# Mutations in a minibinder designed against phosphoserine phosphatase

The target was phosphoserine phosphatase from Actinomycetes.

Target sequence: MTERMFDAVIADLDDTLTIDNSAVELLAALGIPRQRLTDLIRESESGQISQAVADQRLLALLTSSGRVGRAATETVFSKIRLRPSVTPMIRKFQQAGLRVGLISASFNTYVEHMAARLGVADWYSNVQLGFDDADALTKVNFTIDAAKLKHRQLHQFCIRHRVHPSRVLVAGDNEYDLQMFACTGRGVLMACPHNTQLHPQAWQVINRIDELAALAAPPPSAK

Starting binder sequence: MKKLSDEEREEIIEKIYDLAEKITDKLTELEDEVKDSGDDDLLEIVEKMMDIIMDIFVEIIDKLA

Predicted complex (target, then binder):
């Protein structure tokens, strides 16, 4: 008798399932120094500026060199590389009856694109890009407290699918994922040089994404 | 004394989950609308509403899932 430990898998995108980072690649394509986004995020999270001001500044930053077209952003996002094995791994989870969801702090159109590419129906984002009738970027909003948002989105997913958080395997790579790690008790950290301080808060730490598949499977010694 | 049958209990549980999903959808729509307006005071109110509802949903999941 082998009993499945999980009913669902929730994964972050950037730096967890992907080799490239969507914000890094978009800023590079737009000619915007990465430090400007880093500074804006820091000011927002410290409480130095309000949500409305943060939204306005992010739009101004992204459009600082002129009009940004939907197609230009889609070209950037289409080039984001998945880690090896991710697509067949996701398929195996779904074939095993696991619900799969993506919870990302990144752009709505990026997460939607990657969800379609991976065949994942349940996805959640943070940064909402809005385009006008001429497909020009005219609106940006986001939730400053990304960790709280991800935690909320995890529970939305659990309600929709009637899954208890203790039966959800969560994969992530940074501090925004820690509330999901805590409420599930099953957080898997995709290790990198800059996240070793997070190791104590993860249930498991992996160095290759294909190790996630082994953790999702029933134990081979199960009776 | 009235006891719910297993079927009656399951029907009520489905209604609770259906209602929880609808409330979440409506609050998410409202939050998006308020963010578009740029009104930080209204956003604070809607975020507080969502926090309260999420606490209730955690209890629903813990007891019923």
């Amino acid at each position: 008798m082998t009993e499945r430990m999980f009913d669902a898998v929730i994964a972050d995108l950037d730096d967890t399932l992907t080799i490239d980072n969507s914000a890094v690649e978009l800023l590079a394509a737009l000619g915007i120094p990465r430090q400007r986004l880093t500074d804006l995020i820091r000011e927002s999270e410290s409480g130095q500026i309000s949500q409305a001001v943060a939204d306005q500044r992010l739009l101004a930053l992204l459009t600082s060199s002129g009009r940004v077209g939907r197609a230009a952003t889609e070209t950037v996002f289409s080039k984001i590389r998945l880690r090896p094995s991710v697509t067949p791994m996701i398929r195996k989870f779904q074939q095993a009856g696991l619900r799969v969801g993506l919870i990302s702090a990144s752009f709505n159109t990026y997460v939607e694109h990657m969800a379609a590419r991976l065949g994942v129906a349940d996805w959640y984002s943070n940064v909402q890009l809005g385009f006008d009738d001429a497909d020009a970027l005219t609106k940006v909003n986001f939730t400053i407290d990304a960790a709280k948002l991800k935690h909320r989105q995890l529970h939305q997913f659990c309600i929709r699918h009637r899954v208890h958080p203790s039966r959800v395997l969560v994969a992530g790579d940074n501090e925004y994922d820690l509330q999901m790690f805590a409420c599930t008790g099953r957080g898997v950290l995709m290790a990198c040089p800059h996240n070793t301080q997070l190791h104590p808060q993860a249930w498991q730490v992996i160095n290759r994404i294909d190790e996630l598949a082994a953790l999702a499977a029933p134990p081979p010694s199960a009776k | 004394m009235k006891k719910l049958s297993d079927e009656e209990r399951e029907e009520i549980i489905e209604k609770i989950y259906d209602l929880a999903e609808k409330i979440t959808d409506k609050l998410t729509e409202l939050e998006d609308e308020v963010k578009d307006s740029g009104d930080d005071d209204l956003l604070e109110i809607v975020e507080k509403m969502m926090d309260i509802i999420m606490d209730i949903f955690v209890e629903i999941i813990d007891k019923l899932a």

All structures and outcomes below were predicted computationally, and none was tested by experiment.

1. The first step combined Y17E, K35V and I60V. Binder Y17 had rested against target I159 and R162, K35 had contacted target N141 and T143, and I60 had grazed target I159. Once these mutations were introduced, the predicted interaction weakened sharply. The variant could not be placed reliably, so the cause was uncertain, though losing the tyrosine's packing and the lysine's reach may have contributed.

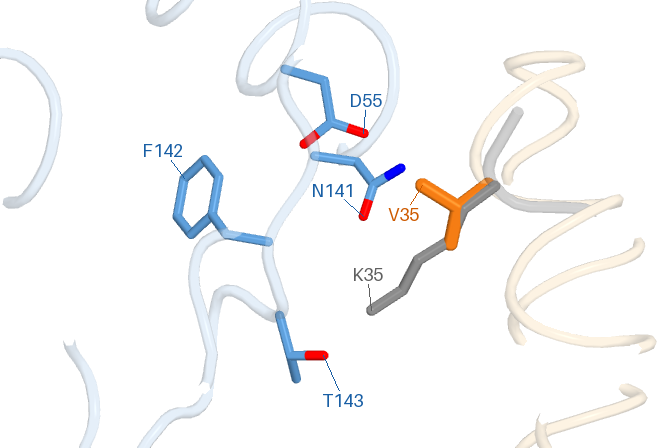
K35V laid onto the parent's pose near target D55, N141, F142 and T143, with the old side chain gray, the new one orange and target residues blue. In every panel, a dashed line is a polar contact in that particular model; some don't hold up in repeat predictions, and the text doesn't count them.

2. E21G and T28R replaced a salt bridge to target R160 and a hydrogen bond to target Q156, respectively. The variant's affinity was estimated to be far below that of the parent sequence. No dependable binding mode emerged. Glycine could have loosened the first helix, and arginine added positive charge near an already basic target surface.

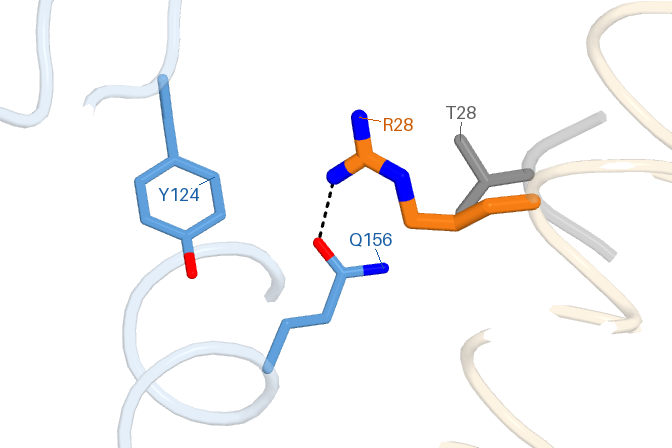
T28R with target Y124 and Q156.

3. D18E, M54D and V58L came next. Binder D18 had paired with target R162, M54 had lain against target R152 and H155, and V58 had touched the same histidine. The prediction was a better binder, and this became the parent sequence. D54 kept both neighbours and added a hydrogen bond to target H155, against which L58 also packed. E18 lost the salt bridge, and binder T28 its hydrogen bond. A carboxylate plausibly suited this basic patch, although no mutation was tested alone.

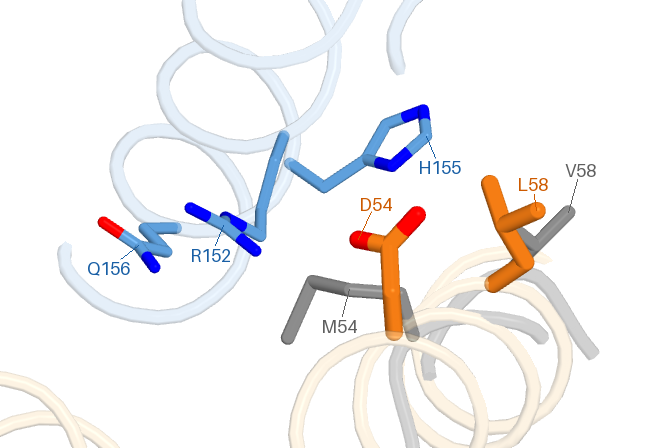
M54D and V58L with target R152, H155 and Q156.

4. D40E and D54F altered two binder aspartates, the first hydrogen-bonded to target S50 and the A52 backbone, the second to target H155. With both in place, modelled binding became much weaker. E40 retained only the serine hydrogen bond, while F54 left the histidine to lie against target R152 and Q156. The loss of either short, polar side chain could have been responsible.

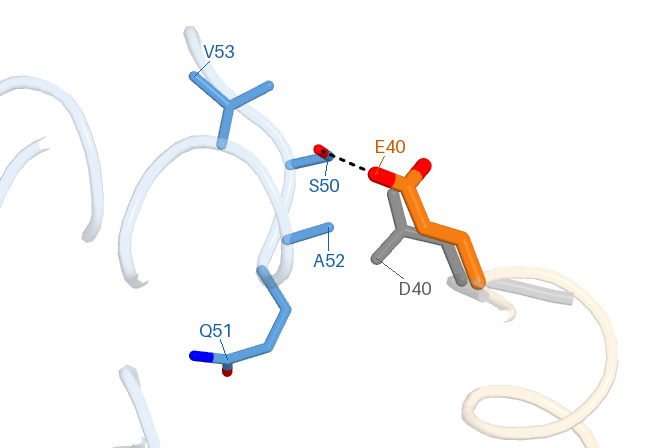
D40E with target S50, Q51, A52 and V53.

5. This step introduced D40A, L58Y and A65E, where the old residues had contacted target S50 and A52, H155, and H164, respectively. Estimated affinity fell far below that of the parent sequence. A40 made no lasting contact, Y58 reached target H155 and P165, and E65 only brushed target H164. The tyrosine's extra packing apparently could not offset the other losses.

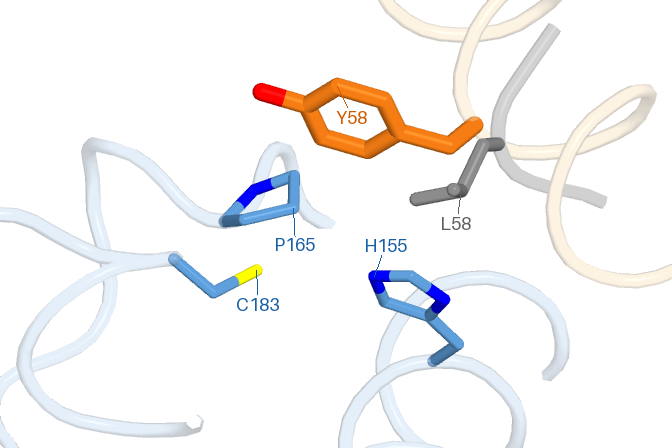
L58Y with target H155, P165 and C183.

6. E21W was paired with D51E. In the parent sequence, E21 had leaned on target R160 and paired with target R162, while D51 had formed a salt bridge with target K148. The result was a much worse predicted binder. It adopted a different pose, with W21 hydrogen-bonded to the backbone of target C158 and I159 and E51 lacking a stable partner. The bulky indole may have favored this rearrangement at the expense of existing charge pairs.

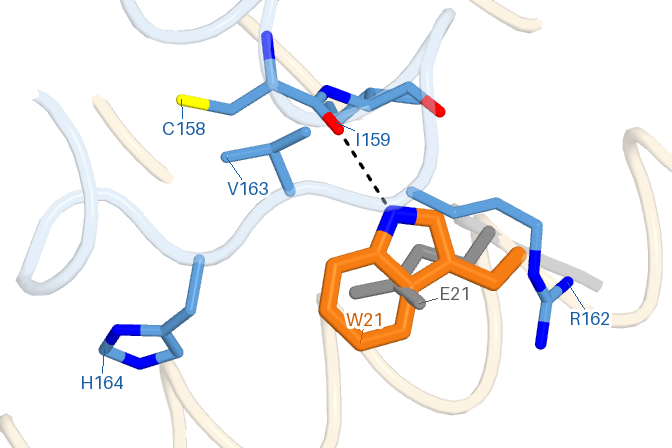
E21W with target C158, I159, R162, V163 and H164, the old binder laid onto the new pose.

7. M50Q and A65M changed residues that had packed against target R152 and H164, respectively. Once they were introduced, the computed interaction strengthened, and both were carried forward. Q50 stayed against the arginine, while M65 spread across target I159, R162 and H164. Binder D32 also gained a salt bridge to target K139. The longer terminal side chain probably covered more surface, and glutamine may have suited its charged neighbour, but their contributions were not separated.

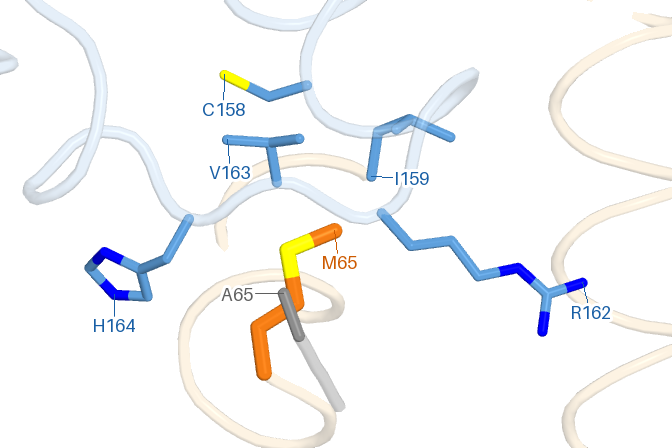
A65M with target C158, I159, R162, V163 and H164.

8. T28L and D62N affected binder residues with no persistent target contact in the new parent sequence. The variant's affinity was estimated to be lower. Neither replacement engaged the target, but binder E31 lost its salt bridge to target R152, and binder D32 its hydrogen bond to target N141. Contacts at the mutated positions did not explain the decline.

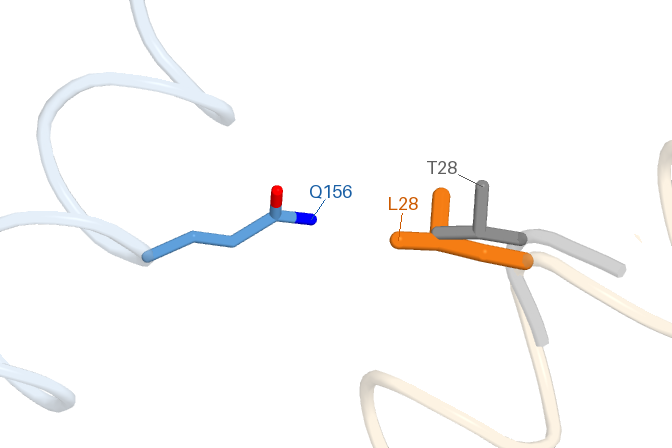
T28L with target Q156.

9. T28L was next combined with K35R and I45L. Only K35 had engaged the target steadily, touching its Q51 and N141 and hydrogen-bonding to its T143 and F142 backbone. A far poorer binder was predicted. The pose shifted, L28 met target Q156, L45 remained uninvolved, and R35 kept only the bond to target T143. Binder E31 and D32 lost their salt bridges. The broad guanidinium group may have fitted this site less well than lysine's amine.

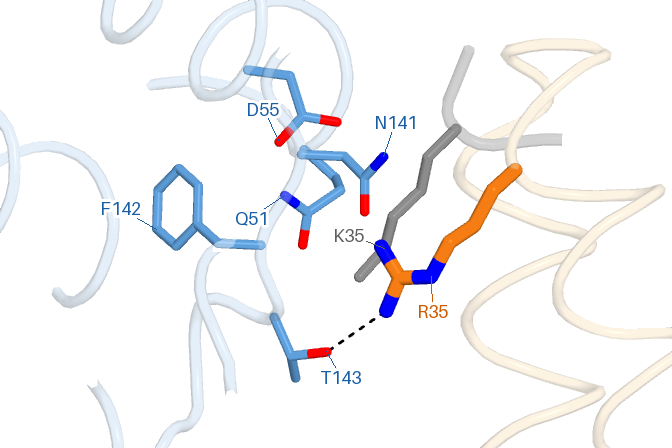
K35R with target Q51, D55, N141, F142 and T143.

10. T28L, F57R and D62N were made together. Binder F57 had covered target Q156 and I159, whereas the other two residues had lacked regular partners. With these mutations, the predicted interaction weakened greatly, and no trustworthy pose was found. Comparison with step 8 suggested that exchanging the aromatic ring for a charged group was costly in this background.

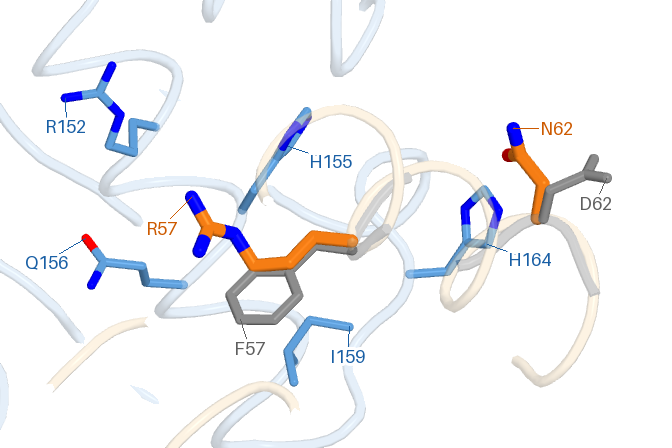
F57R and D62N with target R152, H155, Q156, I159 and H164.

11. F57R, again replacing the ring beside target Q156 and I159, was paired with E44K, at a position without stable target contact. Estimated affinity was close to that of the parent sequence, which was retained. R57 lay along target H155, Q156 and I159, and K44 found no partner. Arginine's aliphatic stem may have stood in for the ring, so tolerance at this position seemed to depend on the accompanying mutations.

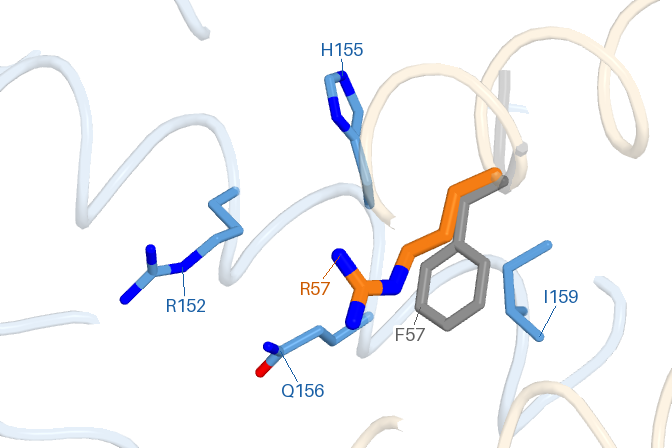
F57R with target R152, H155, Q156 and I159.

12. G38L, L43N and D54Q followed. Binder G38, in the loop between the helices, had skimmed target A52, L43 had rested on target Q51, and D54 had contacted target R152 and H155. The prediction was a much worse binder. L38 gained packing with target A52 and Q56, N43 nearly lost target Q51, and Q54 preserved the histidine hydrogen bond. Reduced loop flexibility, lost leucine packing or the missing negative charge might each have mattered.

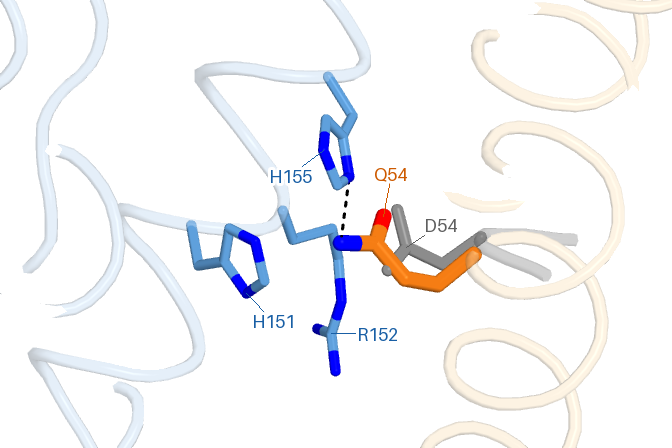
D54Q with target H151, R152 and H155.

13. E14D, Y17I and A20I all lay in the first helix. E14 had paired with target R162, Y17 had covered target I159 and R162, and A20 had just reached that isoleucine. Once they were introduced, computed binding weakened substantially. D14 kept the salt bridge and I20 pressed against target I159, but I17 scarcely reached either former partner. As in step 1, the tyrosine's broad face appeared useful, although its effect was not isolated.

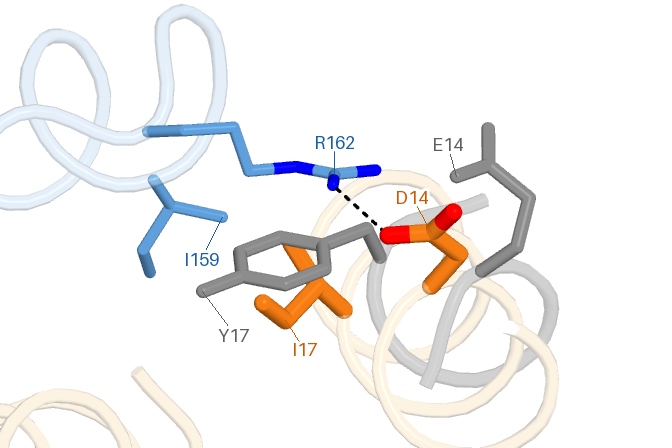
Y17I and E14D with target I159 and R162.

14. K35R and D54M changed the lysine bonded to target F142 and T143 and the aspartate beside target R152 and H155. Affinity was estimated to be far lower than that of the parent sequence. R35 kept both hydrogen bonds but lost its packing, while M54 touched target H155, Q156 and I159 without hydrogen bonding. Binder E31 and D32 lost their salt bridges, as in step 9, suggesting that arginine disturbed neighbouring contacts, though the methionine could also have contributed.

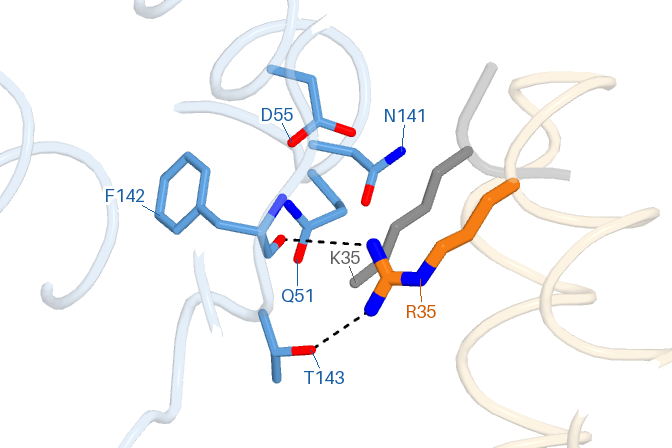
K35R with target Q51, D55, N141, F142 and T143.

15. G38V and Q50Y replaced the loop glycine near target A52 and the glutamine against target R152. A worse binder was predicted. V38 only grazed target A52 and Q56, and Y50 remained against the arginine, but the salt bridges of binder E31 and D32 disappeared. A branched residue may have strained the loop, or the ring may have crowded target R152.

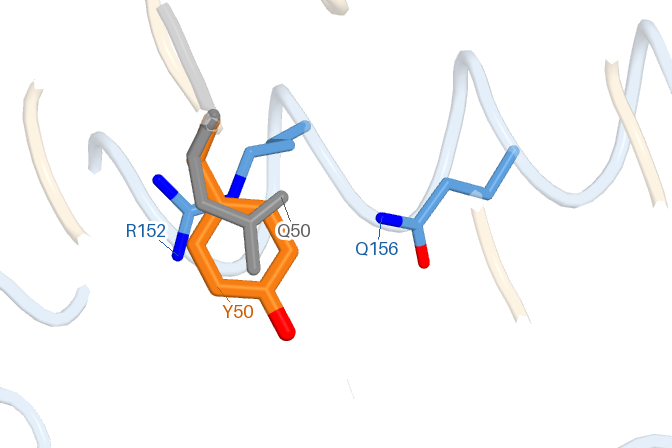
Q50Y with target R152 and Q156.

The best design was that of step 7, which carried D18E, M50Q, M54D, V58L and A65M. It was predicted to bind far better than the starting design, with a confidently modelled interface.

Final binder sequence: MKKLSDEEREEIIEKIYELAEKITDKLTELEDEVKDSGDDDLLEIVEKMQDIIDDIFLEIIDKLM

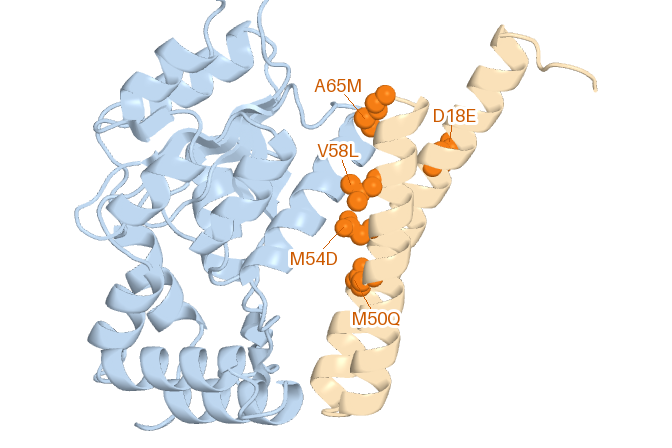
The final complex, with the target pale blue, the binder pale orange and side chains that differ from the start as orange spheres.

Overall, the predictions favored aromatic and hydrophobic binder residues (Y17, F57, L58, I60, I61 and M65) around target H155, I159 and H164. They also favored acids facing the target's basic residues, pairing binder E14, E21, E31 and D51 with target R162, R160, R152 and K148, respectively, and binder D32 and D36 with target K139. Among the binder's other polar positions, the preferred design had lysine at 35, aspartate at 40 and 54, and glutamine at 50. The predictions disfavored variants that removed binder Y17 or E21, enlarged G38, replaced K35, D40 or D54, or placed leucine at 28, even when they gained packing. Because mutations were always combined, these preferences for individual positions remained inferences.